# Refining a minibinder against a DjlA domain protein

The starting design is a 72-residue minibinder that sits against a mostly helical surface of its target, a co-chaperone DjlA N-terminal domain-containing protein from Chitinophagaceae. All structures and outcomes here are predicted, not measured.

Target: MMYNTYIDTADKAVCHLFLHCCFRDGNFSEAEIDSVSAKFVTLGLQKDLNFKDELVHYRSYKDTIADERQYIQDLISQINPTSELAVYSYCLELGLSDEALEFGEEELLKTIGTVLKIDATEQEIARKIFLQRQLVAANKFF

Starting design: MSVKEKFKELGLSEEDAAYLSEIILAYQRARREGEMPPPYPLTEEELAVYIKFEAAKRGLDIEKETILKIIQ

Structure prediction before any mutation:
């Protein structure tokens, strides 16, 4: 199935970008599902979308994504964000974990930041701080 | 004048000003008490970048330099 045909609104594109940040490696933990679901509600996406339906649709095509850079470009084009920083910041929160040292996750976040045209130096700073905040939150530092 | 009051003078709501100021104050407290785990210590400019990104999530477009003045 072509994701292009299904993802035809900005809200769907945002939702699927977030799902990809969390779940592209194939594992769907309850904690990660709860985290994405909470952000889905915070952003008001539940007004037009059903999170469970979007998750099923993402799972149906995720293994057929041949060119991840092109996929990210297509999603961001559909989103057409008014704030690229906002989109990137949410992707950071969703994509970073204690295992964020994995090159795959860092490469995905770099691709997203590049497509969003965010300054590379600011991206690097943001990634380090968001990771540090996650580590501190586990110890209740922030 | 408190960090929160400085944000409010920029026109931020009470809620947004409280959110951003609490992040700054928590960082400053952790730095004073030596509780923040590296990978590296943050400069005030780096903290300002982080606050800029957090503000963007709430629909606020605040320049790094403006935030830097509030922190200092």
């Amino acid at each position: 199935m072509m994701y292009n045909t299904y993802i035809d609104t900005a809200d769907k594109a945002v939702c699927h970008l977030f799902l990809h940040c969390c779940f592209r490696d194939g594992n769907f933990s309850e904690a990660e599902i709860d985290s994405v679901s909470a952000k889905f509600v915070t952003l008001g996406l539940q007004k037009d979308l059903n999170f469970k339906d979007e998750l099923v649709h993402y799972r149906s095509y995720k293994d057929t994504i041949a060119d991840e850079r092109q996929y990210i470009q297509d999603l961001i084009s559909q989103i057409n964000p008014t704030s690229e920083l906002a989109v990137y910041s949410y992707c950071l929160e969703l994509g970073l974990s204690d295992e964020a040292l994995e090159f795959g996750e860092e490469e995905l976040l770099k691709t997203i930041g590049t497509v969003l045209k965010i300054d590379a130096t600011e991206q690097e700073i943001a990634r380090k701080i968001f990771l540090q905040r996650q580590l501190v939150a586990a110890n209740k530092f922030f | 004048m408190s960090v929160k009051e400085k944000f409010k003078e920029l026109g931020l709501s009470e809620e947004d000003a409280a959110y951003l100021s609490e992040i700054i104050l928590a960082y400053q407290r952790a730095r004073r008490e030596g509780e923040m785990p590296p990978p590296y210590p943050l400069t005030e400019e780096e903290l300002a970048v982080y606050i800029k990104f957090e503000a963007a999530k709430r629909g606020l477009d605040i320049e790094k330099e403006t935030i830097l003045k509030i922190i200092q």

The binder's third helix lays V49, Y50, F53 and A56 across a largely nonpolar target patch, while binder K52, E54 and K57 form salt bridges with target E122, R133 and E93, respectively. Its second helix and the following loop meet target F141 and F142.

## P37E

Tighter or looser binding after P37E?

Result: Looser, by prediction.

In the binder's loop, P37 rests against target V136 and F141 and makes a backbone hydrogen bond to Q132. Glutamate may be too polar or flexible here, though the mutant cannot be placed reliably. The starting design remains the current lead.

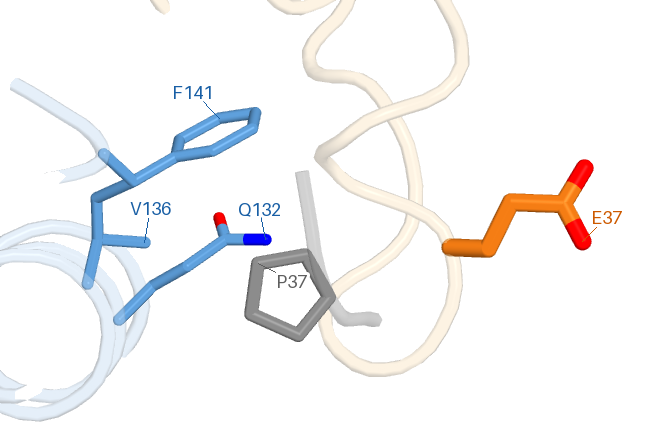
P37E overlaid on the earlier pose near target Q132, V136 and F141, with the old side chain gray, the new one orange and target residues blue. These views use one predicted model apiece and draw its polar contacts as dashes; the text follows the consensus of the predictions, so the two can differ.

## A26E and E35I

Do A26E and E35I undermine what the current lead does well?

Result: No, they build on it, improving predicted binding.

In helix 2, A26 touches target F142, whereas E26 forms a salt bridge with target R133, which loses its bridge to binder E54. In the loop, E35 lies against target F141, but I35 only grazes it. The new charge pairing may help, though neither substitution is tested alone. Both carry forward.

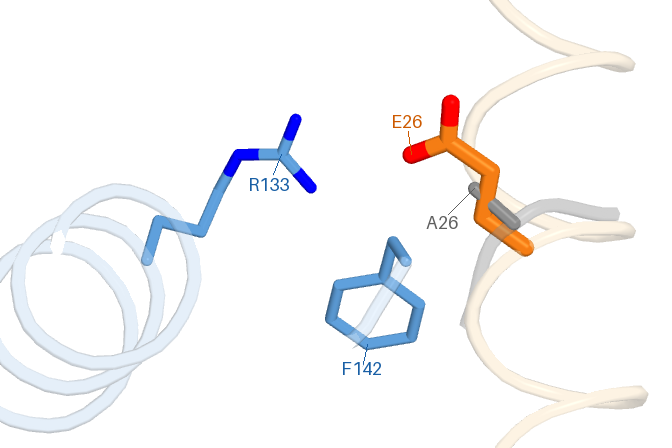
A26E beside target R133 and F142.

## E26H and K57S

True or false: E26H with K57S would boost affinity.

Result: False; predicted affinity falls sharply.

H26 has no lasting target contact, and target R133 pairs with binder E54 again. In helix 3, S57 keeps its contacts with target Y90 but gives up packing against S89 and the bridge to E93. Either lost charge could matter, and both substitutions are dropped.

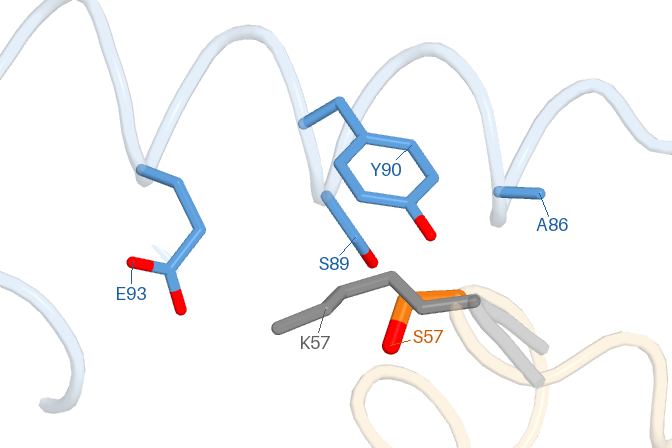
K57S among target A86, S89, Y90 and E93.

## Y27H and P41K

Consider Y27H with P41K. Does the pair raise, lower or preserve binding?

Result: It lowers predicted binding greatly.

Y27 in helix 2 leans on target R133, a contact the smaller histidine does not sustain. Loop position 41 goes from brushing target Q132 to brushing K128. Lost aromatic packing or repulsion between lysines could be responsible. Neither substitution stays.

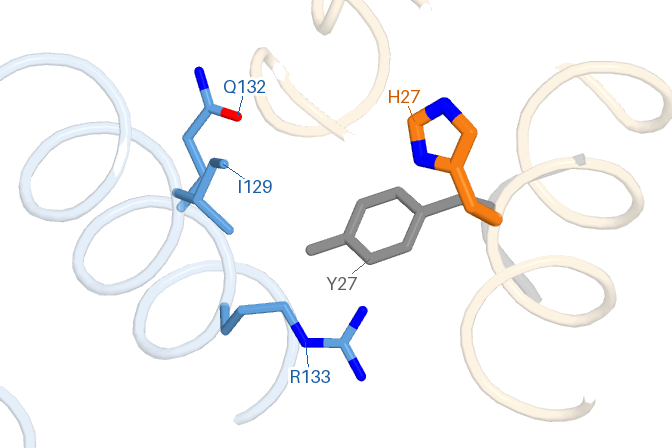
Y27H near target I129, Q132 and R133.

## P39A and P41D

Claim: the P39A, P41D mutant binds better than the current lead. Agree or disagree?

Result: Agree, it is predicted to bind better.

P39 only skims target L135, whereas A39 settles against Q132, R133 and V136. D41 loses proline's faint touch on target Q132. Removing these prolines may let the loop fit more closely, though their separate effects are unknown. This mutant becomes the current lead.

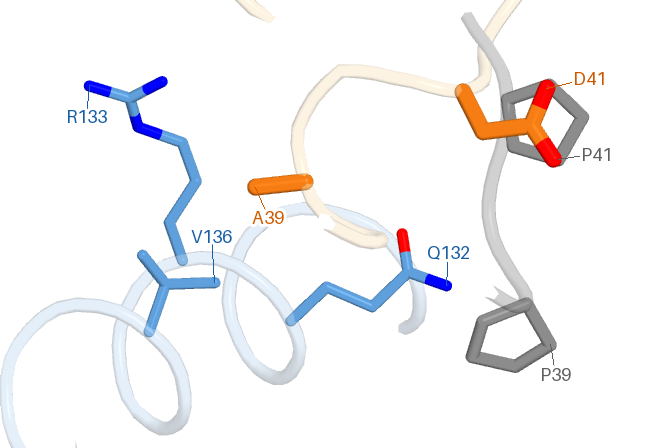
P39A and P41D near target Q132, R133 and V136, with the old binder overlaid on the new pose.

## K52N

Tighter or looser binding after K52N?

Result: Looser, as modelled.

K52 in helix 3 lies against target L85 and pairs with E122. Short, neutral asparagine hardly reaches L85 and loses the bridge, which likely explains the decline. Binder K64 picks up target E122, but binder E46 loses its bridge to target K128. K52 stays.

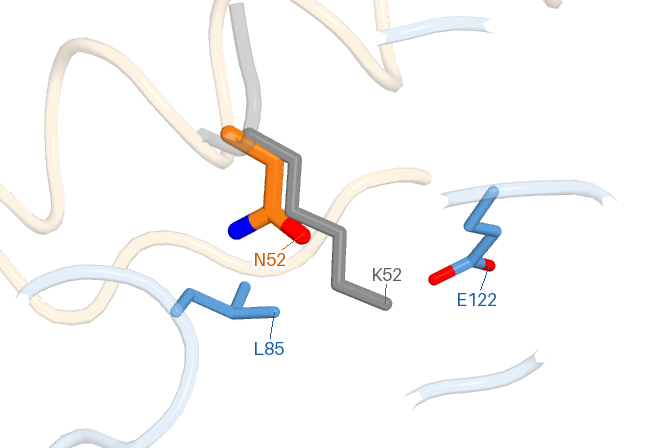
K52N beside target L85 and E122.

## I23L and K64R

Do I23L and K64R undermine the current lead?

Result: Yes, predicted binding suffers badly.

Before and after, position 23 in helix 2 just grazes target R133, and position 64 in helix 4 grazes target E122. These contacts do not explain the drop. Indirect effects may contribute, since the binder's loop loses packing on target R133, V136 and F142 while gaining some on Q132. The pair is discarded.

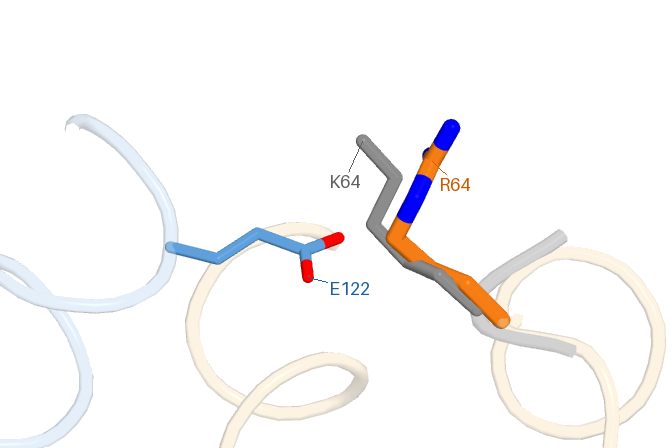
K64R near target E122.

## E26W

True or false: E26W would boost affinity.

Result: False; computed affinity drops steeply.

Tryptophan cannot reproduce the salt bridge from helix 2 to target R133, and its bulk may be hard to accommodate. The mutant's pose is too uncertain to confirm this. E26 stays.

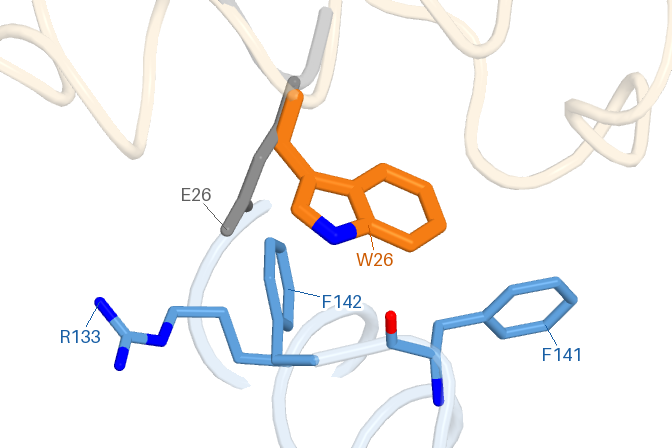
E26W near target R133, F141 and F142.

## F53H and A56I

Consider F53H with A56I. Is binding raised, lowered or preserved?

Result: Lowered, and by a wide predicted margin.

In helix 3, F53 nestles among target L85, Y88, E122, A126 and F130, while A56 meets L85 and A86. No dependable pose emerges for the mutant. Histidine may be too polar, isoleucine too bulky, or both, and neither is kept.

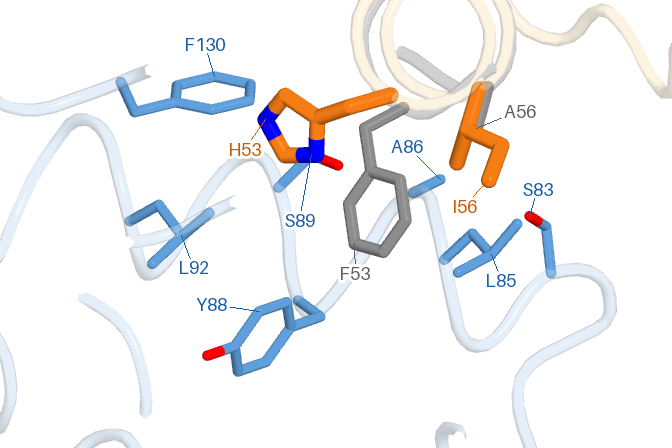
F53H and A56I overlaid on the earlier pose near target L85, A86, Y88 and F130.

## A56F

Claim: A56F makes a better binder than the current lead. Agree or disagree?

Result: Disagree; it is expected to bind far worse.

Alanine's methyl group fits against target L85 and A86. A phenyl ring probably crowds this close approach, although the mutant's placement is unresolved. A56 stays.

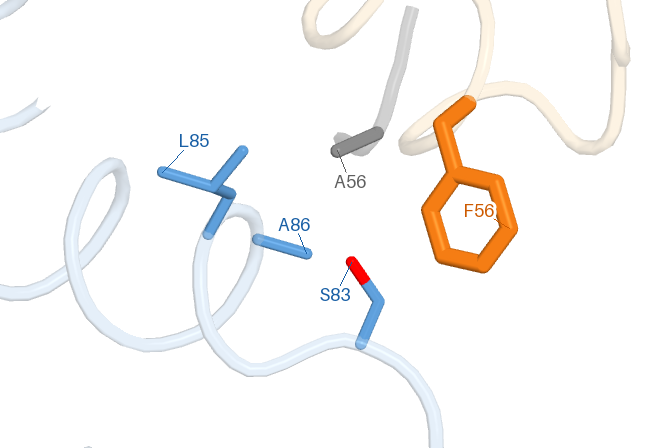
A56F beside target S83, L85 and A86.

## Y50S

Tighter or looser binding after Y50S?

Result: Much looser, by prediction.

Y50 in helix 3 covers target I129, F130 and R133 and hydrogen-bonds to that arginine. Serine retains a hydroxyl but presumably lacks the necessary reach and surface; there is no trustworthy pose to check. Y50 stays.

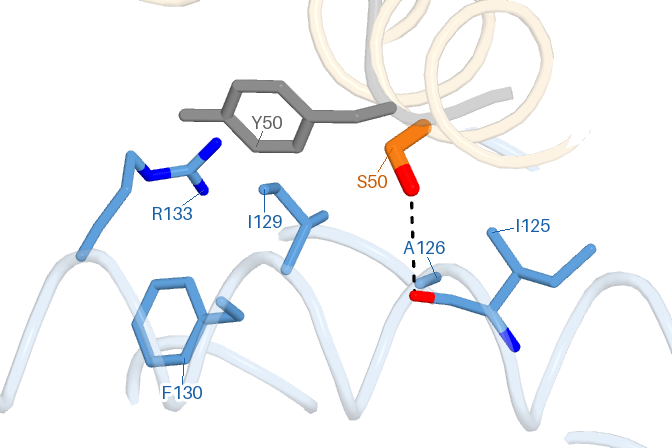
Y50S near target I129, F130 and R133.

## A39S and K57I

Do A39S and K57I undermine what the current lead does well?

Result: Yes, modelled binding is far weaker.

Serine adds polarity where loop residue A39 meets target Q132, R133 and V136. Isoleucine removes the charge that pairs binder K57 with target E93. The mutant cannot be positioned with confidence, so either could be to blame. Both are dropped.

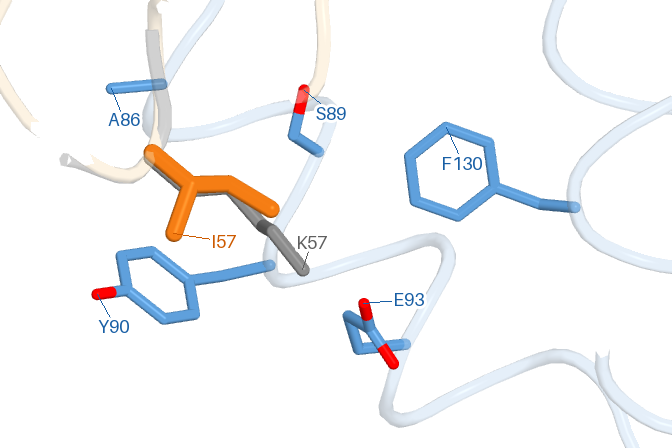
K57I near target S89, Y90 and E93.

## Y40Q

True or false: Y40Q would boost affinity.

Result: False; predicted affinity goes down.

Loop residue Y40 lightly touches target R133 and F142, whereas Q40 rests on Q132. The loop shifts from target F142 toward F141, and binder A39 trades packing on target Q132 and R133 for a backbone hydrogen bond to Q132. These mixed changes offer no clear cause. Y40 stays.

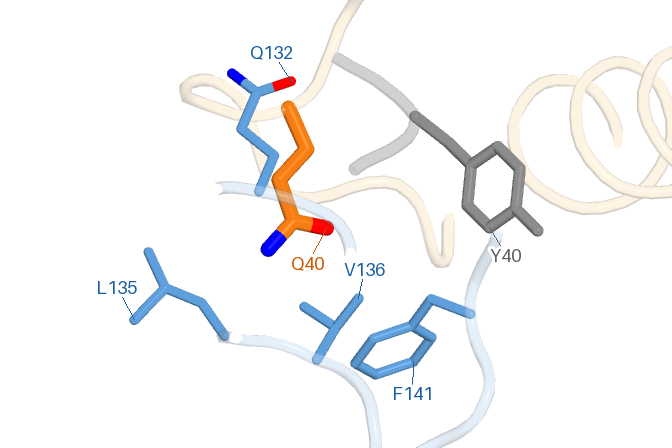
Y40Q near target Q132, L135, V136 and F141, with the old binder overlaid on the new pose.

## K52R

Consider K52R. Does it raise, lower or preserve binding?

Result: It raises predicted binding.

Arginine keeps both the packing against target L85 and the salt bridge to E122. No new contact explains the gain, but its longer reach and broader charged group may suit that pairing better. R52 joins the current lead.

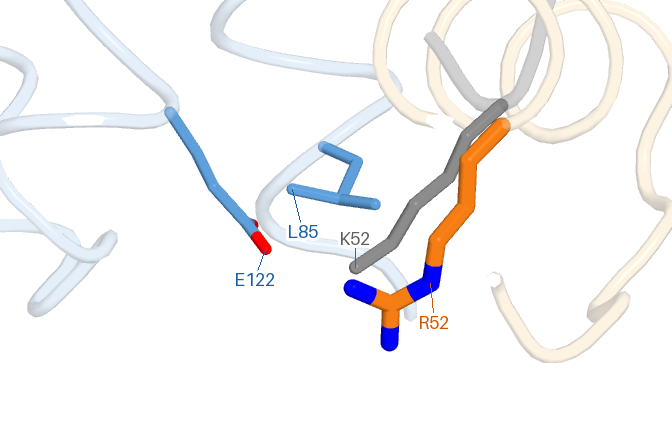
K52R beside target L85 and E122.

## K64Q

Claim: the K64Q mutant outbinds the current lead. Agree or disagree?

Result: Disagree; it is predicted to bind worse.

K64 in helix 4 has no persistent target contact, and Q64 merely brushes target E122. Binder P38 and E54 even gain packing on target Q132 and F130, respectively, so the contacts leave the decline unexplained. K64 stays.

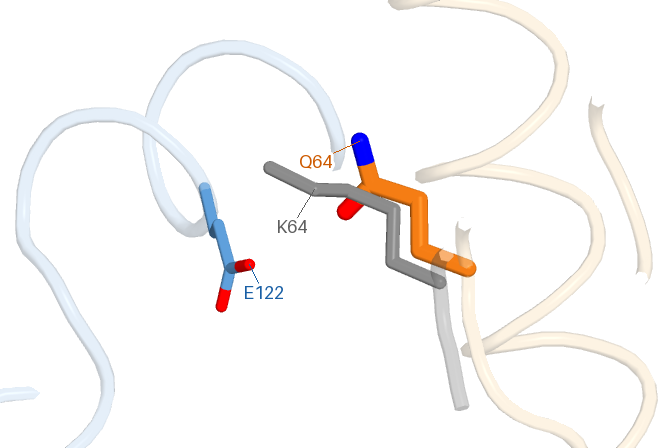
K64Q near target E122.

## L42A

Tighter or looser binding after L42A?

Result: Tighter, as computed.

This loop position touches target I129 with either side chain. Meanwhile, binder I23 and Y27 gain packing on target R133, and Y27 gains a hydrogen bond to target Q132. The smaller residue may let helix 2 approach more closely. A42 is kept.

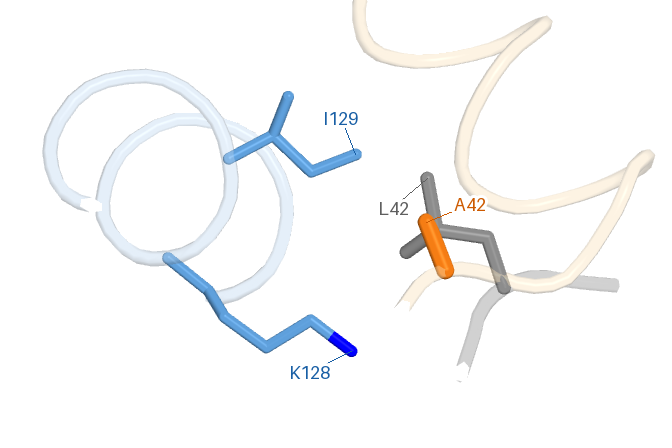
L42A beside target K128 and I129.

## The resulting design

The best design combines A26E, E35I, P39A, P41D, L42A and K52R. It is predicted to bind far better than the start, with a confidently modelled interface.

Final design: MSVKEKFKELGLSEEDAAYLSEIILEYQRARREGIMPPAYDATEEELAVYIRFEAAKRGLDIEKETILKIIQ

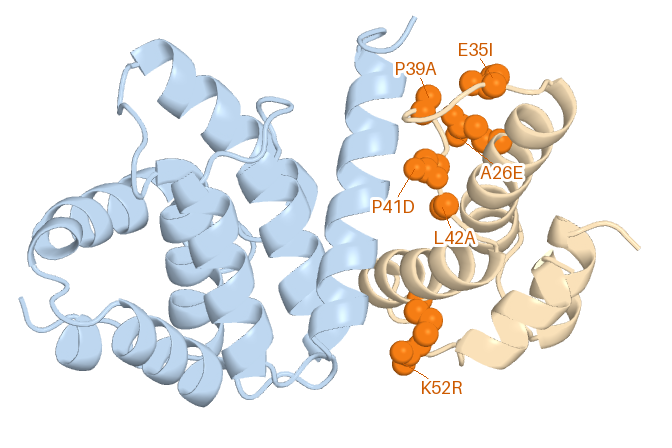
The final complex, with the target pale blue, the binder pale orange and side chains that differ from the start as orange spheres.

## What this target wants

The predictions favor a binder whose third helix carries the interface: aromatic Y50 against target I129, F130 and R133, nonpolar F53 beside target L85 and Y88, and small A56 against target L85 and A86. Complementary charges surround this core, with binder E46, R52, E54 and K57 pairing with target K128, E122, R133 and E93, respectively.

In helix 2, they favor tyrosine at 27 and glutamate at 26, although E26's salt bridge is absent from the final model. The favored loop has alanines at 39 and 42 and ends up resting on target I129, V136, F141 and F142.

The predictions argue against bulky aromatics at binder positions 26 and 56, serine at 50, asparagine at 52, glutamate at 37 and glutamine at 40 or 64. Replacing binder I23, Y27, F53 or K57 also looks risky, though that evidence comes only from paired substitutions.